The site on the dehydratase medium subunit from Sporomusaceae poses a problem of mixed chemistry. A target helix presents a long stripe of valine, isoleucine and leucine bordered by charged side chains, while nearby strands and loops offer both nonpolar patches and polar backbone groups. A binder has to cover the greasy surface without leaving the polar groups buried and unpaired.

Target sequence: MQAGQTVTKPSITLCVHIHEGCEQKLREIQAGIEEEGVPCTVLPETEPDCIALACKGASLSQLGVGIGISSSGLCIHHHKLPANEPLFVLQGTGNGSEWRRFGYNAARLIKGIPFKNGDPSPAATGEPDLTRVVREIVLKILKETAQTMGR

The starting design is a helical minibinder of 84 residues: GVSLEEFKRMFAREARRIRRRFRREFERVARSQGISYEEFLRIDDYLAGERIGVAEFVAEDYPDLSPEDRAEASRFLRRALFPQ

Here is the predicted structure of the unmutated complex.
């Protein structure tokens, strides 16, 4: 037993509203995250909206990524995004491969490697992180423009 | 600080120049990936990078805006500076 205090490890936070079948969804999502080597934490919630759940998960996660899981769907959110503008949403029940994909793509977002539509593969040396490339181009140009305007 | 309305006016004034710079850079990235510019703008990696990058810029460079105003600023930039 850890002495006196629990140290919360950085992890993707999975906020789940319990519903019929959610155990299988959760198992597949966690498997996708874990095969990418990223830790995750599961929190049961009373909120039924998967977007709101994901937003809460992203805000609680030290890694800044949350997944919301409810009967309405499955959602990946990022702490930098506005609450009502999630990154990816799957409406409805989905299937096991879609659940697994949301897991490994949330982890790949953390790792800075490309998203995948099928079976995950390890990042290859030199494989481009297009999300990071685009993000950096956006930041560079906007920050340079703001500096020229005197902010 | 800069108000939301001032923010919008400043970036609207620069929008043509900014759009040209983005187009040049994203065309180059798309070419490096062997896909058209139009296809590049539709892949999940581009969409994630655009949205996170804009939100991060607003939060870092305009922290005095309220959370609601930062969200609107982000939406404004995406509408004004990026294809829909």
């Amino acid at each position: 037993m850890q002495a006196g205090q629990t140290v919360t490890k950085p992890s993707i936070t999975l906020c789940v509203h319990i519903h019929e079948g959610c155990e299988q969804k959760l198992r597949e999502i966690q498997a996708g995250i874990e095969e990418e080597g990223v830790p995750c934490t599961v929190l049961p919630e009373t909120e039924p909206d998967c977007i709101a759940l994901a937003c809460k998960g992203a805000s609680l996660s030290q890694l800044g990524v949350g997944i919301g899981i409810s009967s309405s769907g499955l959602c990946i959110h990022h702490h930098k995004l506005p609450a009502n503008e999630p990154l990816f949403v799957l409406q409805g029940t989905g299937n096991g491969s879609e659940w697994r994909r949301f897991g490994y793509n949330a982890a790949r977002l953390i790792k800075g490697i490309p998203f995948k539509n099928g079976d995950p593969s390890p990042a290859a040396t030199g494989e481009p992180d297009l999300t990071r490339v685009v993000r950096e181009i956006v930041l560079k140009i906007l920050k340079e423009t703001a500096q020229t305007m005197g902010r | 600080g800069v108000s939301l309305e001032e923010f919008k006016r400043m970036f609207a004034r620069e929008a043509r120049r900014i759009r040209r710079r983005f187009r040049r850079e994203f065309e180059r990235v798309a070419r490096s990936q062997g896909i058209s510019y139009e296809e590049f703008l539709r892949i999940d990696d581009y969409l994630a990078g655009e949205r996170i990058g804009v939100a991060e810029f607003v939060a870092e460079d305009y922290p005095d805006l309220s959370p609601e105003d930062r969200a609107e600023a982000s939406r404004f930039l995406r509408r004004a500076l990026f294809p829909q």

All structures and effects on binding described here come from structure prediction, and none is measured in an experiment. Each round mutates the reference, meaning the best design so far, and is compared with it.

## Round 1: F11Y and G49W

Binder F11, in helix 1, rests against target M149, while binder G49, in helix 3, only grazes target T131, V134 and R135. With F11Y and G49W together, predicted binding is improved, and this variant becomes the reference.

Y11 keeps the M149 contact, and W49 packs against target L109, T131, V134 and R135. Binder D45 loses a backbone hydrogen bond to T131, and binder I52 leaves R135. The indole plausibly fills space that glycine leaves empty, although neither mutation is tested alone.

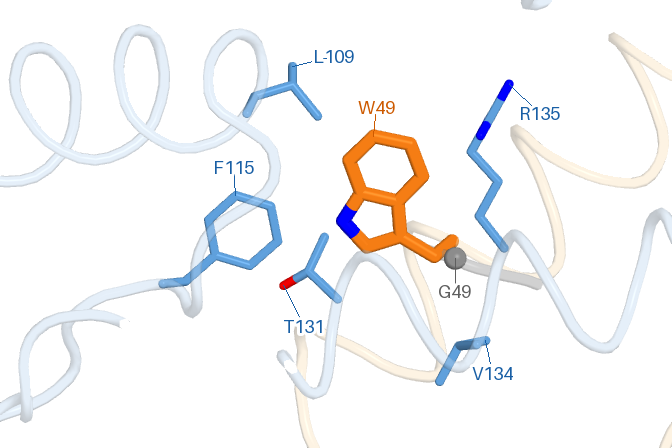
G49W with target L109, F115, T131, V134 and R135, showing the old side chain in gray, the new one in orange and target residues in blue. In every panel, a dashed line is a polar contact in that particular model; only those that persist from model to model count as bonds in the text.

## Round 2: D45R

D45R reverses a charge in binder helix 3, where the aspartate touches target P114 and F115 and hydrogen-bonds to the F115 backbone. Predicted affinity decreases, so D45 stays.

R45 finds no stable partner, and binder D44 loses target F88. A short hydrogen-bond acceptor probably suits this target loop better than a long cation does.

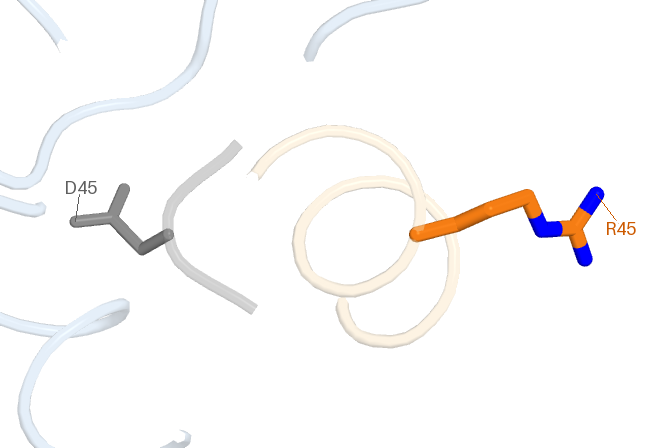
D45R, with the old binder laid onto the new pose and no target residue close enough to draw.

## Round 3: E25I

Binder E25, in helix 1, lies against target I137. The mutation E25I is strongly disfavored by the calculation and is dropped.

I25 still touches I137. Elsewhere, binder F22, D44 and A48 lose target L142, F88 and F115, respectively, while binder V29 gains target L130 and binder L77 gains L142. A β-branched residue may disturb the seating of the helix, but the local contacts do not explain so large a loss.

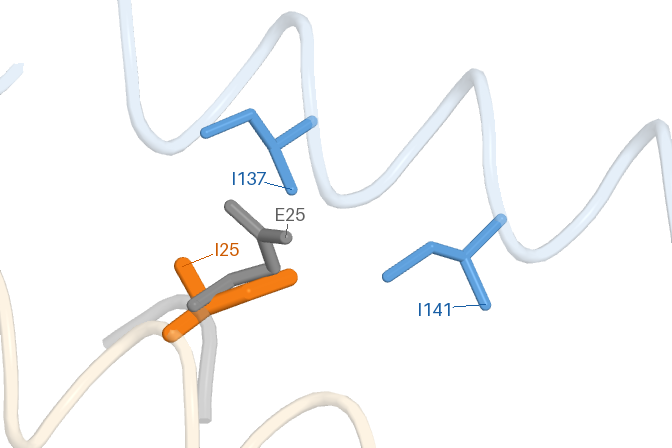
E25I beside target I137 and I141.

## Round 4: F22Q and E25F

F22Q and E25F move an aromatic ring along binder helix 1. In the reference, F22 spans target I137, V138, I141 and L142, and E25 touches I137. Predicted binding is greatly reduced, and the reference stands.

The variant cannot be placed reliably on the target, so its contacts are unknown. A polar amide may be a poor match for the nonpolar stripe, but E25F could also contribute.

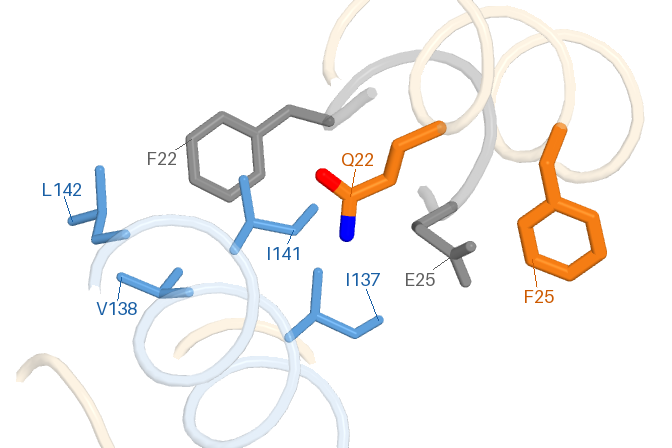
F22Q and E25F laid onto the earlier design's pose, with target I137, V138, I141 and L142.

## Round 5: F22I

F22I replaces the binder ring covering target I137, V138, I141 and L142 with a branched aliphatic group. Predicted affinity decreases, and F22 is retained.

I22 reaches only I141. Binder I18 and L77 pick up L142, but binder F82 loses V138. Hydrophobicity alone appears insufficient here without the reach of the phenyl ring.

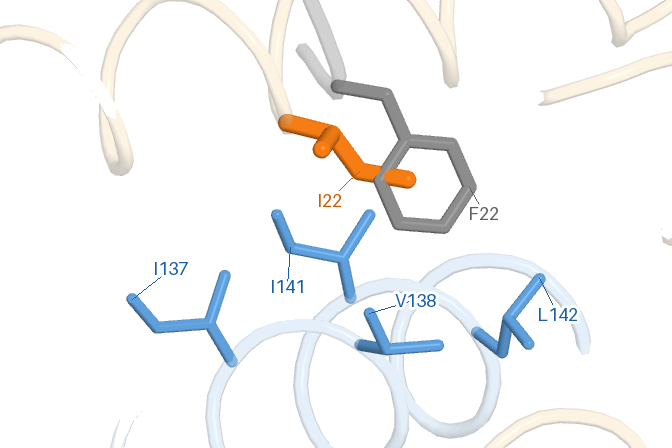
F22I with target I137, V138, I141 and L142.

## Round 6: R51Y and I52H

In binder helix 3, R51 hydrogen-bonds to the backbone of target P86 and L87 and leans on L87, while I52 contacts target H78, L81 and L87. The calculation disfavors R51Y with I52H, and neither is kept.

The binder shifts its pose. Y51 now hydrogen-bonds to the target backbone at G112 and H52 at F115, while binder D45 loses its own bond to F115. The new bonds apparently do not repay the loss of the original seating, though the two mutations cannot be separated.

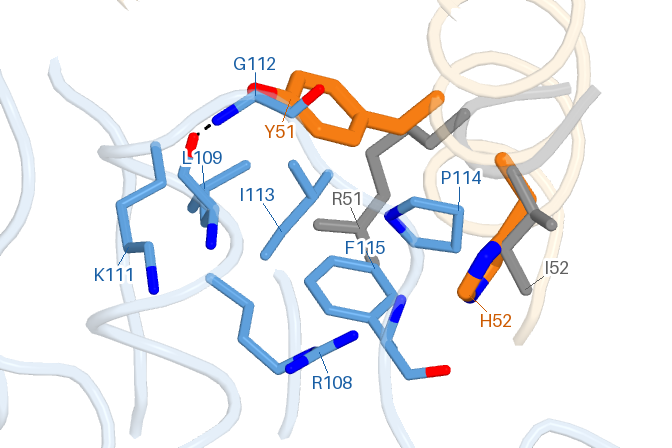
I52H and R51Y, with the old binder laid onto the new pose, near target R108, L109, K111, G112, I113, P114 and F115.

## Round 7: F22V and V54A

F22V shrinks the binder side chain lying across target I137, V138, I141 and L142, and V54A trims a helix 3 residue that only brushes V138 and L142. Predicted binding is reduced, leaving the reference as it is.

V22 holds only I141, and A54 remains marginal. Binder W49 gains a hydrogen bond to target T131, while binder D45 loses its bond to target F115. The resemblance to F22I suggests lost coverage at position 22, without excluding a cost from V54A.

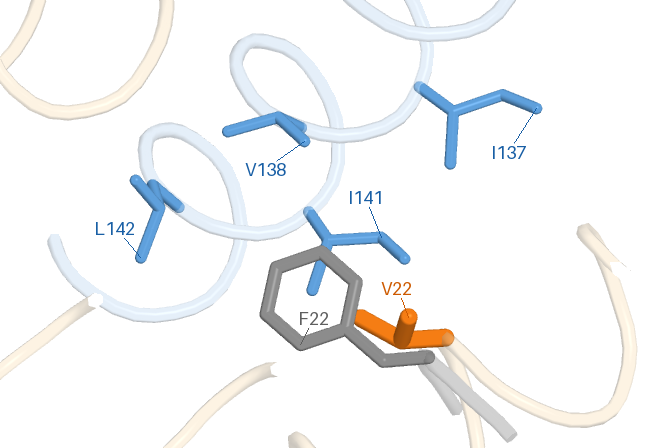
F22V with target I137, V138, I141 and L142.

## Round 8: E14P

E14P puts proline into binder helix 1, replacing a glutamate that touches target T145. Predicted affinity increases, and the mutation joins the reference.

P14 sits against target M149. Binder Y11 gains T145, binder D44 gains target F115, and binder R21 comes near the like charge of target K140. Proline usually strains a helix, so a local bend that improves the fit is only a tentative explanation.

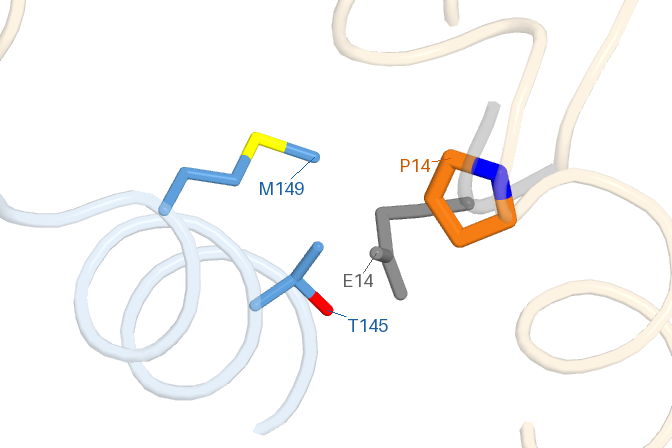
E14P with target T145 and M149.

## Round 9: A71V

Binder A71, in helix 4, touches target P82. Enlarging it through A71V is disfavored by the calculation, so alanine remains.

V71 touches the same proline, and the contacts offer no explanation. Valine's weaker preference for helices may be responsible.

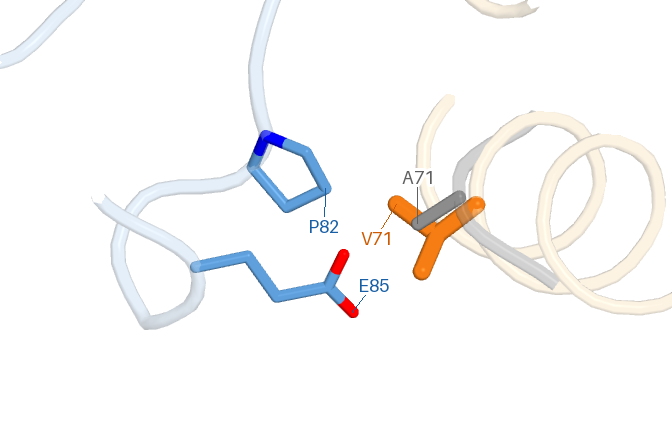
A71V near target P82 and E85.

## Round 10: R21M and R51T

R21M and R51T replace two binder arginines. R21, in helix 1, lies on target I141 near K140 and forms a salt bridge with target E144. R51 touches target L87 and bonds to the P86 and L87 backbone. Predicted affinity decreases sharply, and both arginines stay.

No dependable pose emerges. Methionine cannot form the salt bridge and threonine is probably too short for the backbone bonds, so either loss could matter.

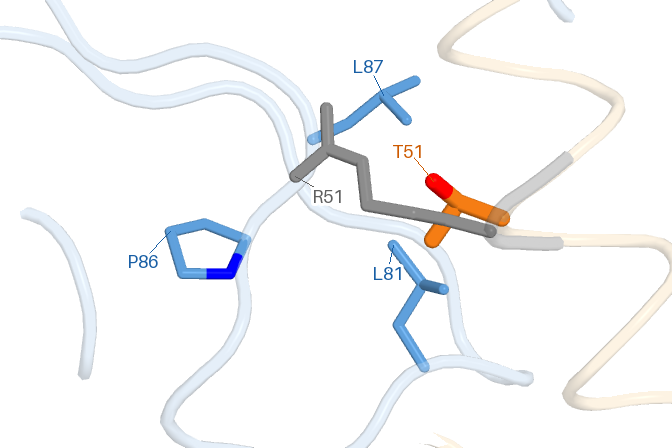
R51T with target L81, P86 and L87.

## Round 11: I18M and D44T

Binder I18, in helix 1, contacts target T145, and binder D44, in helix 3, contacts target F88 and F115. With I18M and D44T, predicted binding is greatly reduced, and the pair is discarded.

M18 keeps T145 and adds target I141, while T44 trades the aromatic rings for target V134. Binder D45 loses target P114 and L130, and binder F22 loses target L142. Disturbed packing around binder positions 44 and 45 is a plausible cause, but neither mutation is isolated.

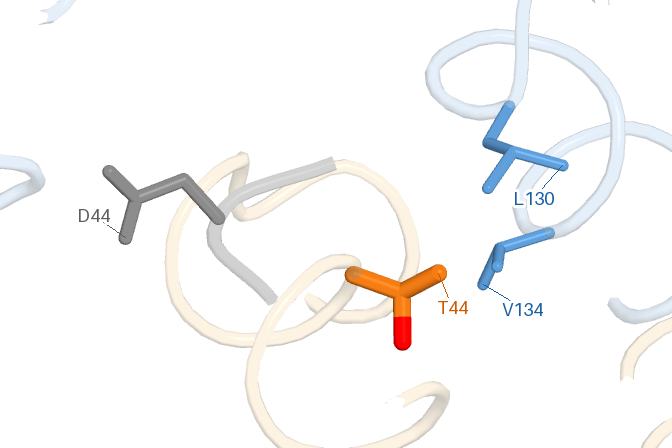
D44T, with the old binder laid onto the new pose, beside target L130 and V134.

## Round 12: R21V and Y46W

R21V removes the binder arginine that touches target I141 and pairs with target E144. Y46W enlarges a helix 3 residue in glancing contact with target V134. The calculation strongly disfavors the combination, and the reference holds.

The binder's placement is again too uncertain to assign contacts. Both variants lacking R21 behave this way, which hints that its salt bridge matters, although each carries a second mutation.

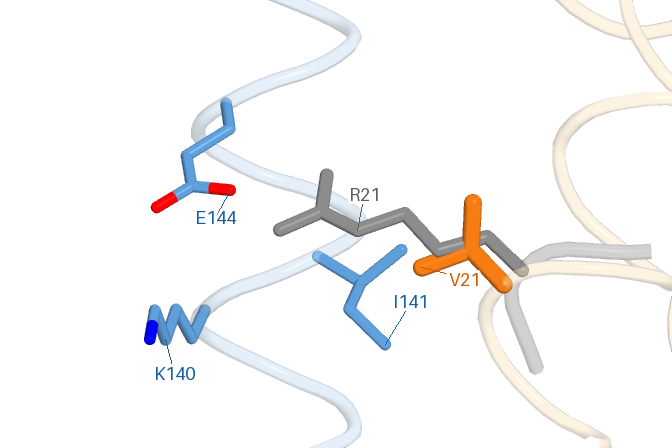
R21V with target K140, I141 and E144.

## Round 13: D61L

Binder D61, in helix 3, forms a salt bridge with target K143. After D61L, predicted binding is essentially unchanged, and the reference keeps D61.

L61 gives up the bridge and makes a backbone hydrogen bond to target R151. The charge may be dispensable because neighboring binder E60 also pairs with K143.

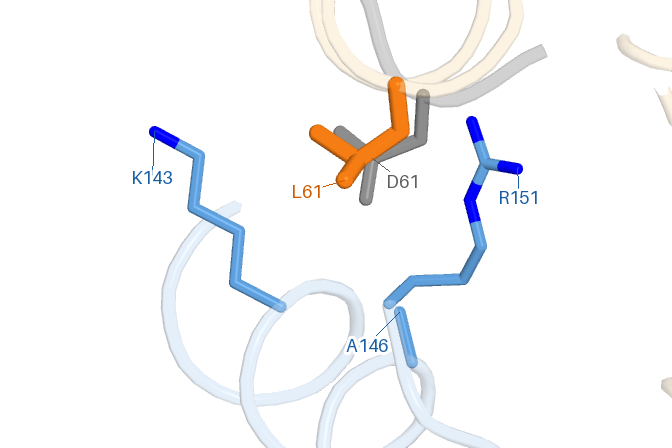
D61L with target K143, A146 and R151.

## Round 14: R51W and D61F

R51W and D61F put aromatic rings into binder helix 3, where R51 bonds to the backbone of target P86 and L87 and D61 pairs with target K143. Predicted affinity decreases steeply, and neither mutation is carried forward.

W51 touches P86 without the hydrogen bonds, F61 lies against target K143 and A146, and binder I52 loses L87. Since position 61 tolerates leucine, the missing arginine is the likelier cause, although phenylalanine may have its own cost.

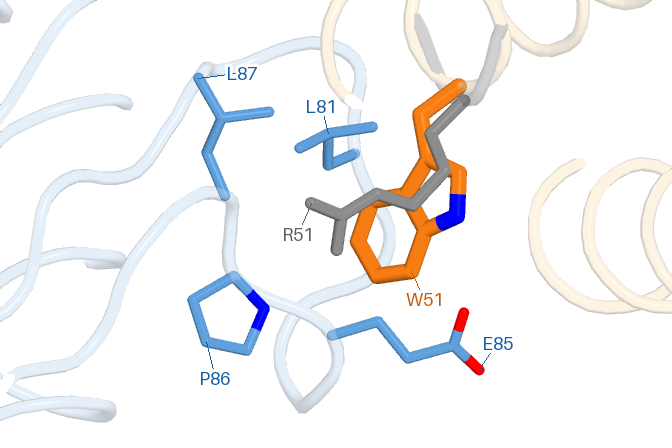
R51W with target L81, E85, P86 and L87.

## Round 15: D45P

Binder D45 now contacts target P114 and L130 and hydrogen-bonds to target T131 and the F115 backbone. With D45P, predicted binding is greatly reduced, so the aspartate stays.

P45 preserves the packing but makes neither hydrogen bond. Together with D45R, this suggests that the polar bonds are what count here, though proline may also distort helix 3.

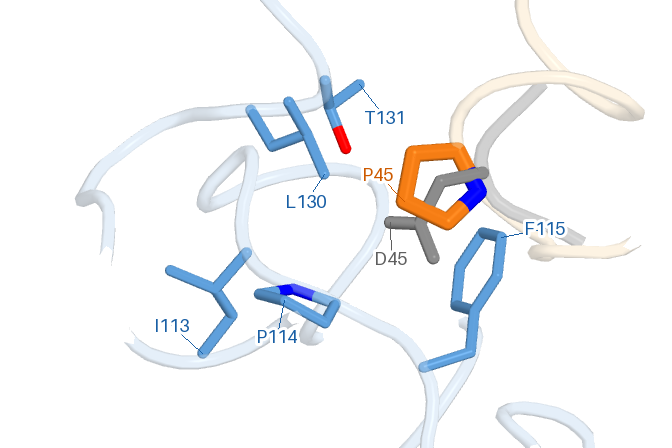
D45P with target I113, P114, F115, L130 and T131.

## Round 16: G53A

G53A adds a methyl group to binder helix 3, where glycine scarcely reaches target V138 and L139. The mutation is favored by the calculation and enters the reference.

A53 nestles against target R135, V138 and L139, and binder Y46 gains contact with target V134. The methyl probably fills a small gap, and alanine may also steady the helix.

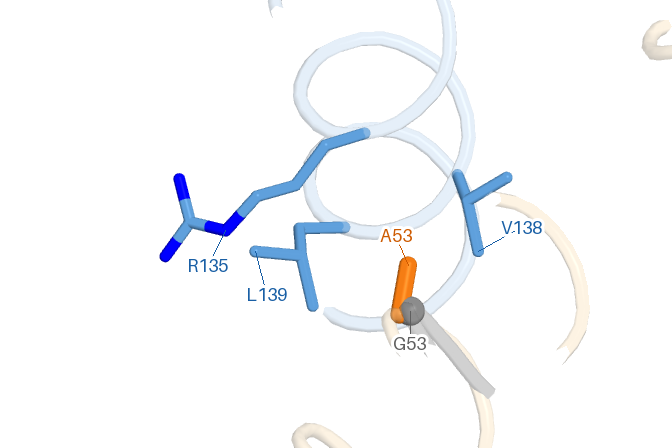
G53A with target R135, V138 and L139.

## The resulting design

The best design overall carries F11Y, E14P, G49W and G53A. Its predicted binding is greatly improved over the start, and its interface is modelled with confidence.

Final sequence: GVSLEEFKRMYARPARRIRRRFRREFERVARSQGISYEEFLRIDDYLAWERIAVAEFVAEDYPDLSPEDRAEASRFLRRALFPQ

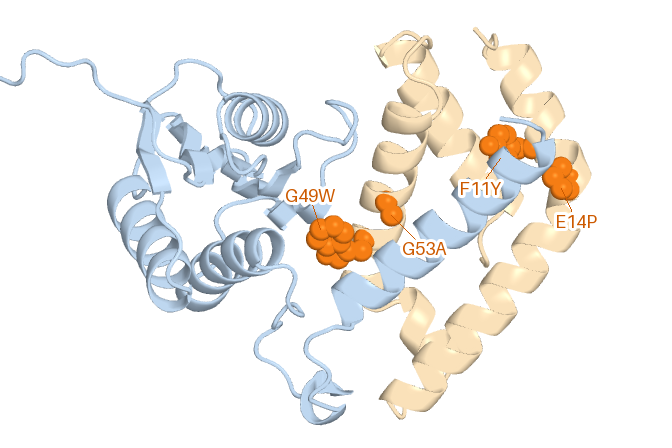
The whole final complex, with the target in pale blue, the binder in pale orange and side chains that differ from the start as orange spheres.

## What this target wants from a binder

The predictions favor close nonpolar coverage of the target helix by binder helices 1 and 3. That means a broad ring at binder position 22 across target I137, V138, I141 and L142, and alanine rather than glycine at binder position 53. Binder W49 fills in beside target L109 and V134, though its benefit is seen only together with Y11. Proline is favored at binder position 14, near target M149, for uncertain reasons.

Around this core, the predictions favor specific polar side chains. The clearest is binder D45, bonded to the backbone of target F115, and glutamate is also strongly preferred to isoleucine at binder position 25. Paired mutations suggest, less directly, keeping binder R21 for target E144, binder R51 for the target backbone at P86, and binder D44 beside target F88. Binder position 61 can lose its charge at little predicted cost.

The changes to avoid, by these predictions, are shrinking binder F22, putting valine at binder position 71, and trading the polar anchors for side chains that cannot make the same bonds, even when they offer more hydrophobic surface.